# Substitutions in a nanobody against restriction endonuclease fold toxin 7

The starting design is a 123-residue nanobody (VHH) modelled against strands and neighbouring loops of restriction endonuclease fold toxin 7 from Xanthomonadales. The target sequence may be one domain of that protein.

Target: MRKVANIGDKVAVQMGSGKTRFPDGIIESISLSEVKNVSRQGLTSQIRDYLQFSRDNNLRFDLYTNDDTKISGPLQAIIDAGDINHVRLPMN

Starting design: DVQLVESGGGLVQPGGSLRLSCAASGFTSSIAAMSWFRQAPGKEREFIGAILVAISLTYYADSEKGRFTISRDNSKNTLYLQMNSLRPEDTAVYYCAAILRSSKEKHNTIDYWGQGTLVTVSS

Structure prediction before any mutation:
Amino acid sequence: MRKVANIGDKVAVQMGSGKTRFPDGIIESISLSEVKNVSRQGLTSQIRDYLQFSRDNNLRFDLYTNDDTKISGPLQAIIDAGDINHVRLPMN
Amino acid sequence: DVQLVESGGGLVQPGGSLRLSCAASGFTSSIAAMSWFRQAPGKEREFIGAILVAISLTYYADSEKGRFTISRDNSKNTLYLQMNSLRPEDTAVYYCAAILRSSKEKHNTIDYWGQGTLVTVSS
């Protein structure tokens, strides 16, 4: 996927874990967005950081993956519970 | 429901430019992404690129050579495809597509398609 973003510079965000992360988008009071063009996606420290940040700030967590990304069981359970809004996208 | 109507297709000479529009109406607040596809005669429908509505992030198929630009007017719920340096092989029906925020399928399934607009690049 060739990214062409016109949302300004990514914003450094201090996570509850103490880690600084750069999500693909944050819309205040609305959503945090992350785009993953990967073959497999698990419940990594990055995803856990974004999930906690979204909960703490009452944001929708939008996770975008390609249509073939394999989602781990633990992550799928969180998606099924409605805590992450997972959208598959055409990327090629 | 969401409705998508493409316009702006037509006949253009090689090297020319054309801007396609796709007007979205209905429950447009449910749209997570909008995209352009095309289908040349005798070929499979081909992904061109997309925009993530919430964050205005655009991306393109790896095969795209930088001649096409996707943009969106949020106030009008209208998606655009700017096509430059057109070639005869760009001749196709161009389709607008929408992906809803609540997609439930394992594979990406386009939730809505437009009817398409024909672009013909010929001398």
């Amino acid at each position: 996927m060739r990214k062409v973003a016109n949302i300004g510079d990514k914003v450094a965000v201090q996570m509850g874990s103490g880690k600084t992360r750069f999500p693909d988008g944050i819309i205040e009071s609305i959503s945090l967005s992350e785009v993953k063009n990967v073959s497999r996606q698990g419940l990594t420290s990055q995803i856990r950081d974004y999930l906690q940040f979204s909960r703490d700030n009452n944001l929708r967590f939008d996770l975008y993956t390609n249509d073939d990304t394999k989602i781990s069981g633990p992550l799928q359970a969180i998606i099924d519970a409605g805590d992450i809004n997972h959208v598959r996208l055409p990327m090629n | 429901d969401v409705q998508l109507v493409e316009s702006g297709g037509g006949l253009v000479q090689p090297g020319g430019s054309l801007r396609l529009s796709c007007a979205a109406s209905g429950f447009t607040s449910s749209i997570a992404a909008m995209s352009w596809f095309r289908q040349a005669p005798g070929k499979e429908r081909e992904f061109i690129g997309a925009i993530l509505v919430a964050i205005s992030l655009t991306y393109y198929a790896d095969s795209e050579k930088g001649r096409f630009t996707i943009s969106r007017d949020n106030s009008k719920n209208t998606l655009y495809l700017q096509m430059n340096s057109l070639r005869p092989e760009d001749t196709a029906v161009y389709y607008c597509a929408a992906i809803l925020r609540s997609s439930k399928e394992k594979h990406n399934t386009i939730d809505y398609w437009g009817q398409g607009t024909l672009v013909t690049v010929s001398s």

Numbering is sequential along each chain and follows no antibody scheme. All structures are computed, and every statement about binding is a prediction from a modelled interface, with nothing measured.

The nanobody sits with both its framework and its loops on the target. Framework Phe37 and Phe47, CDR2 Tyr59 and CDR3 Ile99 gather around the target's C-terminal stretch, Leu89 to Asn92. Binder Thr58, Tyr60 and Asp62 hydrogen-bond to the backbone of the target's N-terminal residues. Over the strands, binder Ala32 meets target Val87, Leu52 meets target Tyr64 and Leu89, and Ile55 covers target Gly25, Ile27 and Ser33. In CDR3, Arg101 lies by target Arg60 and Asn85, and His107 reaches target Asp67.

Each trial modifies the template, meaning the best design so far.

## Trial 1: Ala33Leu/Leu57Val

With Ala33Leu/Leu57Val, modelled binding to the target drops sharply. In the template, CDR1 Ala33 grazes target Leu89 and CDR2 Leu57 rests against target Lys3. The variant cannot be placed reliably, so its contacts are unknown. Leucine may crowd the space beside target Leu89, or the shorter valine may lose its reach to Lys3, but the pair does not separate these possibilities. Neither substitution is kept.

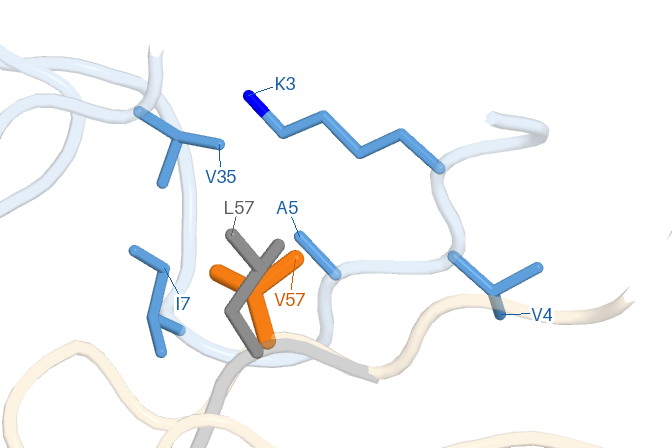
Leu57Val laid onto the earlier pose, with the old side chain gray, the new one orange, and target Lys3, Val4, Ala5, Ile7 and Val35 blue. The close-ups each come from a single predicted structure, whose polar contacts are dashed; the text counts only contacts that most of the models share.

## Trial 2: His107Val

If the binder undergoes His107Val, its complex is predicted to form about as readily. CDR3 His107 hydrogen-bonds to the backbone of target Asp67, whereas valine has no polar side-chain group and finds no lasting partner. The bond therefore seems to contribute little, as is common where water can take over. The template keeps histidine.

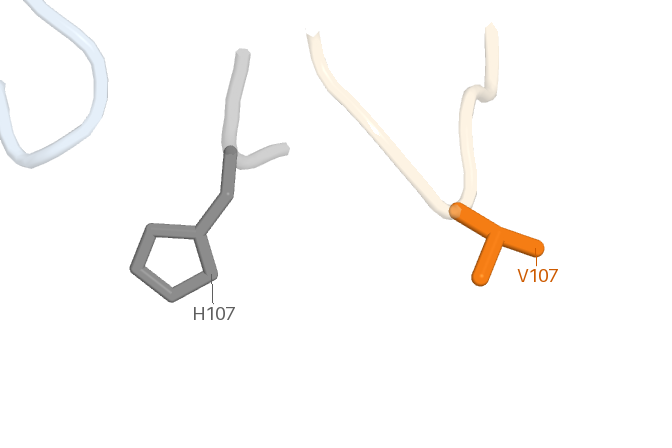
His107Val, with the old binder laid onto the new pose and no target residue close enough to draw.

## Trial 3: Leu57Lys/Lys106Ala

Predicted affinity for Leu57Lys/Lys106Ala shows a decline from the template. The nanobody adopts another pose, in which position 57 leaves target Lys3 and forms a salt bridge with target Asp83, close to the like charge of target Arg55. In CDR3, Ala106 loses the faint contact that lysine has with target Arg88. The new salt bridge apparently does not make up for the rearrangement, though either substitution could be responsible. The template is unchanged.

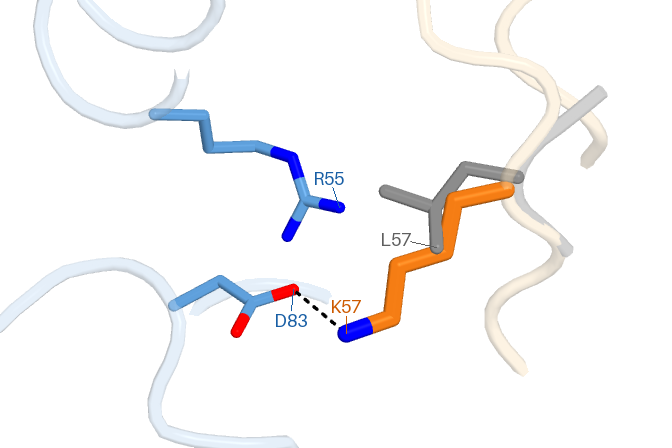
Leu57Lys near target Arg55 and Asp83, with the old binder laid onto the new pose.

## Trial 4: Arg101Ala/Glu105Tyr

Here Arg101Ala/Glu105Tyr is examined, and computed binding is diminished by it. Binder Arg101 lies against target Arg60, positive beside positive, and makes a backbone hydrogen bond to target Asn85. Alanine gives up these contacts and only brushes target Val87. Further along CDR3, Glu105 skims target Arg88, while Tyr105 leans on target Ile79 and bonds to its backbone. The cost could come from lost contacts at 101 or from fitting a ring at 105. The pair is set aside.

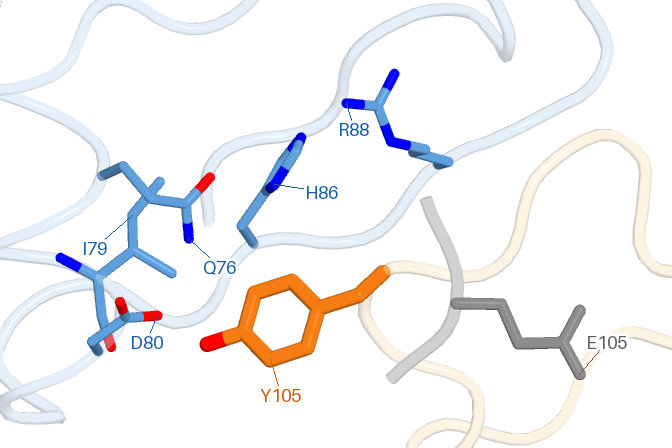
Glu105Tyr with target Gln76, Ile79, Asp80, His86 and Arg88.

## Trial 5: Ile55Val

Ile55Val, when placed in the template, seems unfavorable to predicted binding. Valine meets the same target residues as isoleucine in this CDR2 position, Gly25, Ile27 and Ser33, but has one carbon fewer and probably covers them less fully. Binder Arg101 also loses its packing against target Arg60, so the effect may extend beyond this patch. Ile55 stays.

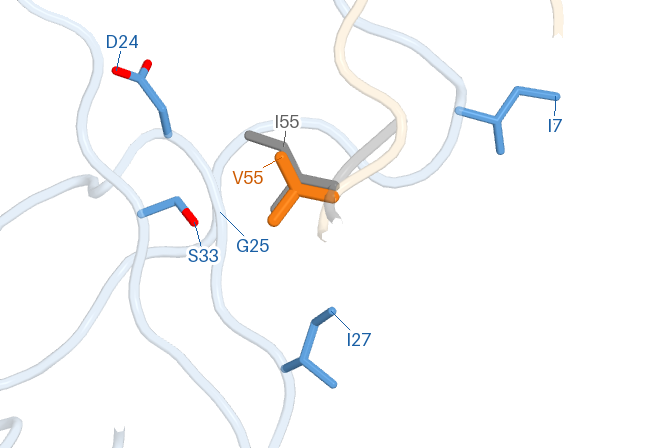
Ile55Val with target Ile7, Asp24, Gly25, Ile27 and Ser33.

## Trial 6: Arg101Asn

With Arg101Asn, binding to the target rises in the model. The long, positive CDR3 side chain beside target Arg60 gives way to a short, neutral amide that both hydrogen-bonds to target Asn85 and rests against it. Elsewhere, binder Leu57 gains contact with target Ile7.

A likely reading is that asparagine relieves charge repulsion while holding on to the strand at Asn85. Alanine in trial 4 also removes the charge but lacks that hold, although its companion substitution clouds the comparison. The Arg101Asn design becomes the template.

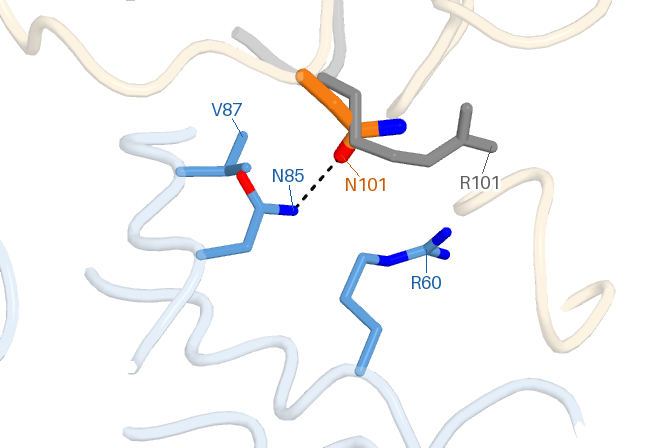
Arg101Asn with target Arg60, Asn85 and Val87.

## Trial 7: Asn108Trp/Thr109Tyr

If the binder undergoes Asn108Trp/Thr109Tyr, its complex is expected to form far less readily. In the template's CDR3, Asn108 has no persistent target contact and Thr109 hydrogen-bonds to target Asp67. The variant sits differently, with Trp108 just reaching target Gly42 and Tyr109 engaging nothing steadily. Losing the threonine's bond may matter, as may the bulk of adjacent aromatic rings. Neither is carried forward.

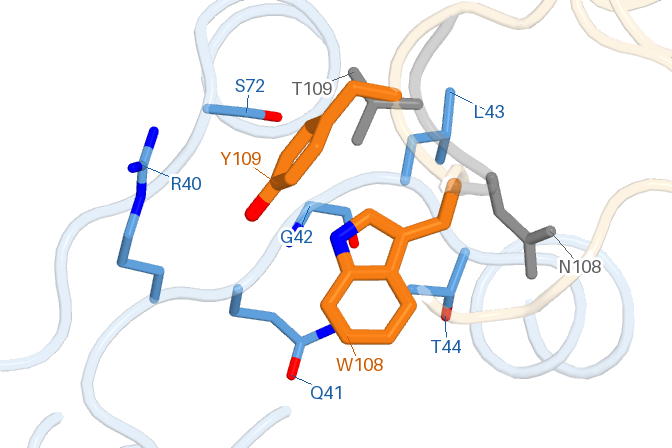
Asn108Trp/Thr109Tyr near target Arg40 to Thr44 and Ser72, with the old binder laid onto the new pose.

## Trial 8: Glu105Leu

Predicted affinity for Glu105Leu shows a large decline from the template. Neither glutamate nor leucine holds a stable contact with the target here, so the contacts do not explain the result. An effect on the shape of CDR3 is one possibility. Glu105 is retained.

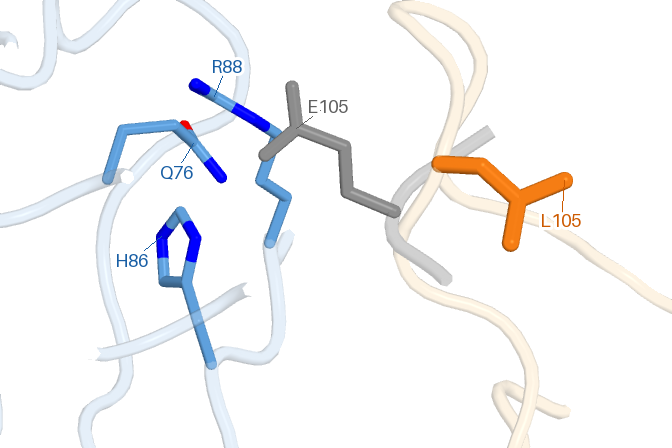
Glu105Leu with target Gln76, His86 and Arg88.

## Trial 9: Ile110Trp

Here Ile110Trp is examined, and modelled binding is greatly diminished. CDR3 Ile110 lightly touches target Pro90, which binder Phe37, Phe47, Tyr59 and Ile99 already surround. No dependable pose emerges for the variant. The large indole plausibly has too little room at the edge of this cluster, and the template keeps isoleucine.

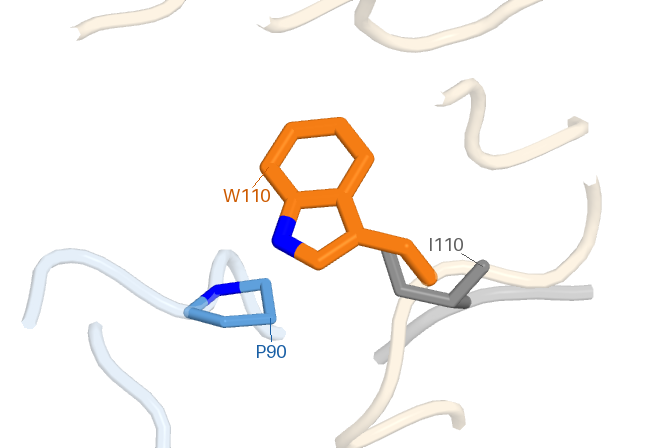
Ile110Trp with target Pro90.

## Trial 10: Ala54Gly/Leu57Pro

Ala54Gly/Leu57Pro appears strongly unfavorable to computed binding. In the template, Ala54 hovers at the limit of contact with target Ile27, Ser31, Arg60, Asp62 and Tyr64, and Leu57 lies against target Ile7. The variant moves to another pose, with only glancing contacts from Gly54 to target Gln52 and from Pro57 to target Arg55 and Asp83. Glycine loosens a backbone, while proline restricts it and removes an amide hydrogen, so either could distort CDR2. Both are discarded.

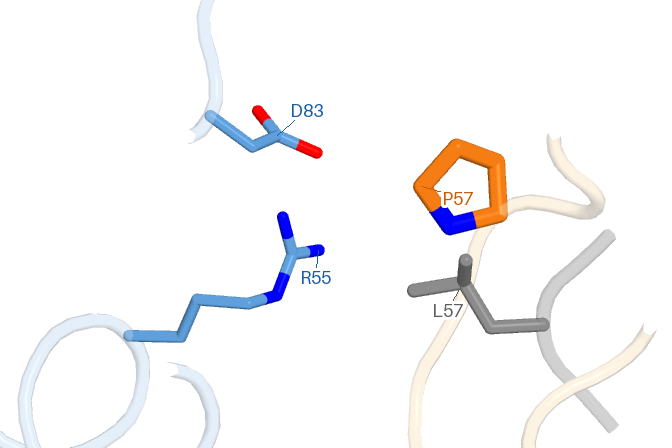
Leu57Pro near target Arg55 and Asp83, with the old binder laid onto the new pose.

## Trial 11: Glu105Tyr

With Glu105Tyr alone, predicted binding drops steeply. Like the glutamate, this CDR3 tyrosine has no lasting target partner, and the contact with target Ile79 from trial 4 does not recur. Binder Asp62 gains packing against target Asn92, which does not account for a loss. Together with Glu105Leu, the result suggests that glutamate has an indirect role that large, uncharged side chains cannot fill. The template stands.

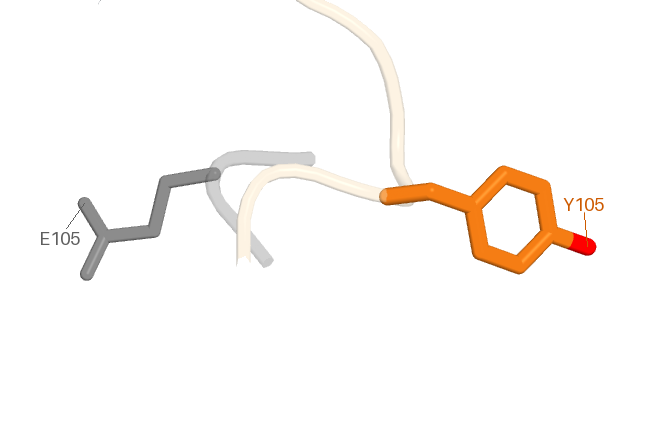
Glu105Tyr, with the old binder laid onto the new pose and no target residue near enough to show.

## Trial 12: Ile110Phe

If the binder undergoes Ile110Phe, its complex is predicted to form much less readily. Isoleucine sits at the fringe of target Pro90, and the phenylalanine variant cannot be positioned with confidence. Since tryptophan behaves likewise, this CDR3 site seems to suit a branched aliphatic side chain better than a rigid aromatic ring. Ile110 remains.

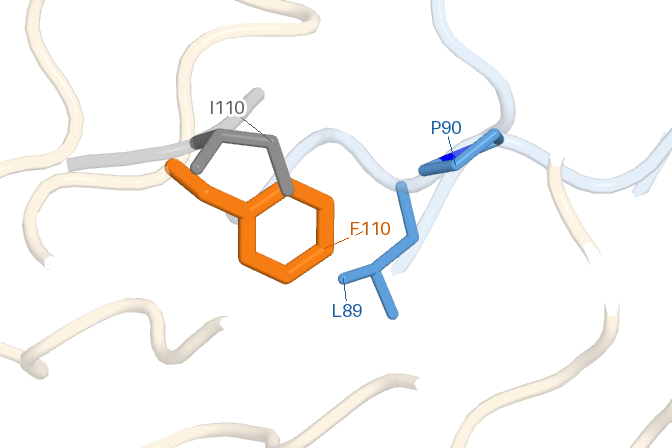
Ile110Phe with target Leu89 and Pro90.

## Trial 13: Ala54Met/Thr58Gln

Predicted affinity for Ala54Met/Thr58Gln shows an improvement over the template. Where Ala54 only skirts the target's strands, Met54 settles against target Ile27, Ile30 and Ser31. Binder Ile55 meanwhile gives up its packing against Ile27. Position 58 changes little: threonine brushes target Lys3 and Val4, and glutamine adds a light touch on Ala5.

A long, flexible, nonpolar side chain suits a patch with two isoleucines, so methionine offers a plausible explanation, but neither CDR2 substitution is tested alone. Both join Asn101 in the new template.

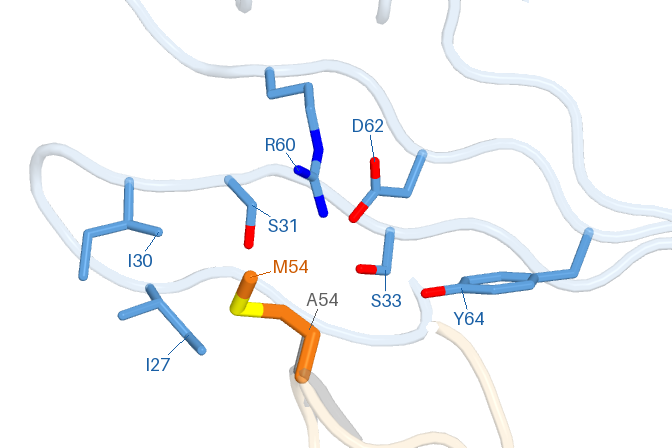
Ala54Met with target Ile27, Ile30, Ser31, Ser33, Arg60, Asp62 and Tyr64.

## Trial 14: Met54Gly/Gln58Thr

Here Met54Gly/Gln58Thr is examined, and computed binding is severely diminished. Of methionine's contacts, Gly54 keeps only a trace with target Ile27. The restored Thr58 makes a backbone-to-backbone hydrogen bond with target Val4, and binder Asp62 gains hydrogen bonds and packing with target Asn92, yet these do not compensate. Lost nonpolar coverage and a looser CDR2 are reasonable suspects, although position 58 again changes alongside. The template keeps Met54 and Gln58.

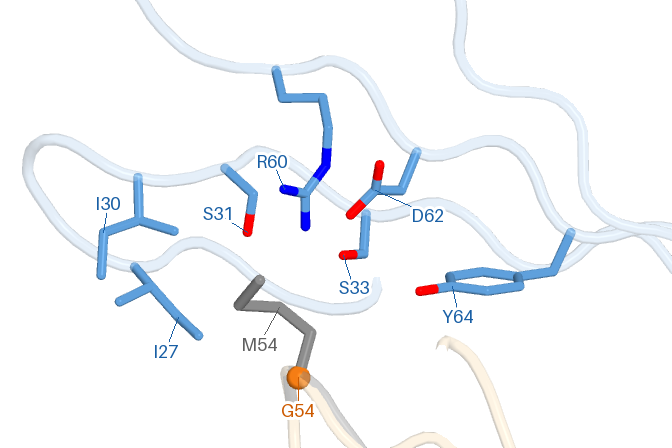
Met54Gly with target Ile27, Ile30, Ser31, Ser33, Arg60, Asp62 and Tyr64.

## Trial 15: Ser56Thr

Ser56Thr seems largely inconsequential for predicted binding. CDR2 Ser56 grazes target Ala5, while Thr56 forms a backbone-to-backbone hydrogen bond with target Asn6. The side chains are chemically similar, and the new bond may simply replace one to water. Serine stays in the template.

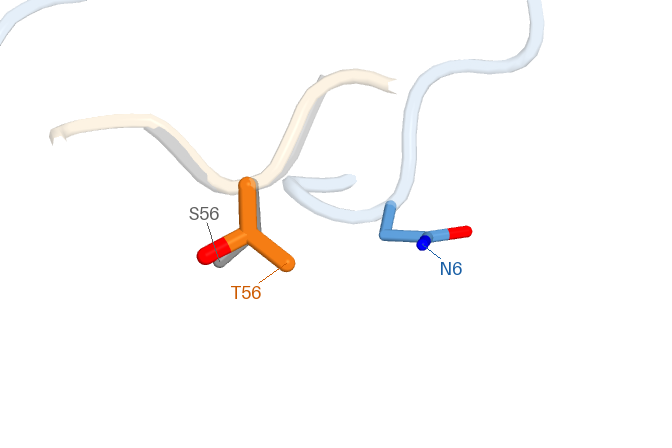
Ser56Thr with target Asn6.

## Trial 16: Met54His/Leu57Gln

With Met54His/Leu57Gln, modelled binding drops by a wide margin. His54 lies against target Arg60, leaving methionine's patch at target Ile27, Ile30 and Ser31. Leu57 rests on target Ala5 in this template, whereas Gln57 hydrogen-bonds to target Lys3 and contacts Ile7. Both substitutions make CDR2 more polar, which may sacrifice useful hydrophobic burial, but their shares cannot be separated. Neither is adopted.

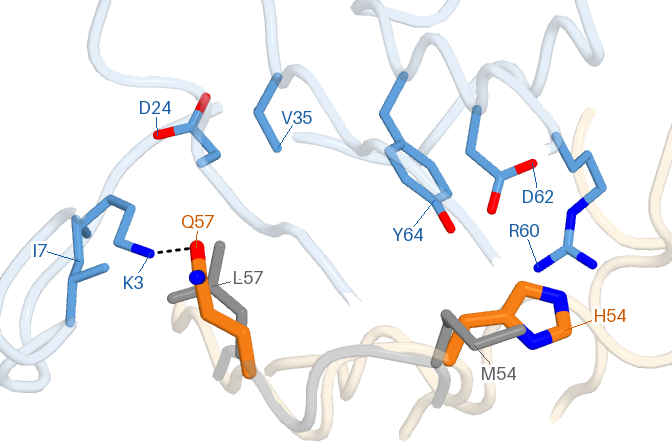
Met54His/Leu57Gln with target Lys3, Ile7, Asp24, Val35, Arg60, Asp62 and Tyr64.

## The final design: Ala54Met/Thr58Gln/Arg101Asn

The best design overall is the template from trial 13. Its predicted binding is far better than that of the starting design, and its interface is modelled with confidence.

Final design: DVQLVESGGGLVQPGGSLRLSCAASGFTSSIAAMSWFRQAPGKEREFIGAILVMISLQYYADSEKGRFTISRDNSKNTLYLQMNSLRPEDTAVYYCAAILNSSKEKHNTIDYWGQGTLVTVSS

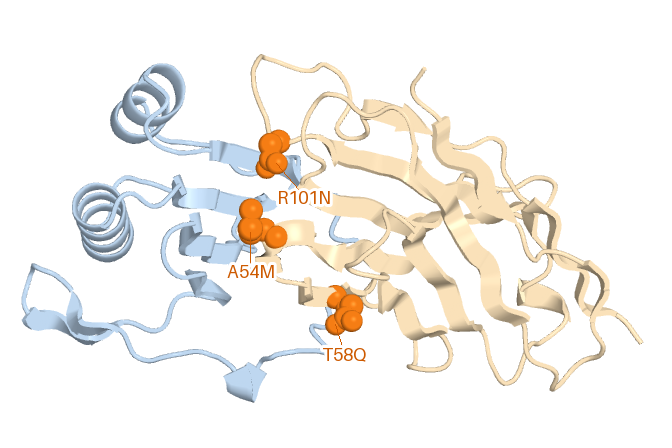
The whole final complex, with the target pale blue, the binder pale orange, and the side chains changed by Ala54Met/Thr58Gln/Arg101Asn as orange spheres.

## What this target wants from a binder

The predictions favor a hydrophobic cradle for target Leu89, Pro90 and Met91, built from binder Phe37, Phe47, Leu52, Tyr59, Ile99 and Ile110. Beside it, binder Tyr60 and Asp62 bond to the backbone of target Arg2 and Met1. Of these binder positions only 110 is varied, and there isoleucine is strongly preferred to either aromatic replacement.

In CDR2, the predictions favor nonpolar side chains with enough reach: Met54 on target Ile27, Ile30 and Ser31, accompanied by Gln58, and isoleucine over valine at 55. Leu57 is the safer choice by the target's N-terminal loop, since every replacement fares worse, though always as part of a pair.

In CDR3, they favor a neutral amide at 101 that bonds to target Asn85, and glutamate at 105 despite its lack of a steady partner. The small hydroxyl side chain of Thr109, bonded to target Asp67, also seems worth keeping. Binder positions 56 and 107 tolerate the substitutions tried.

The predictions argue against a positive charge beside target Arg60, added aromatic bulk across binder positions 108 to 110, and combinations that put glycine or proline into CDR2 or trade its nonpolar packing for polar contacts.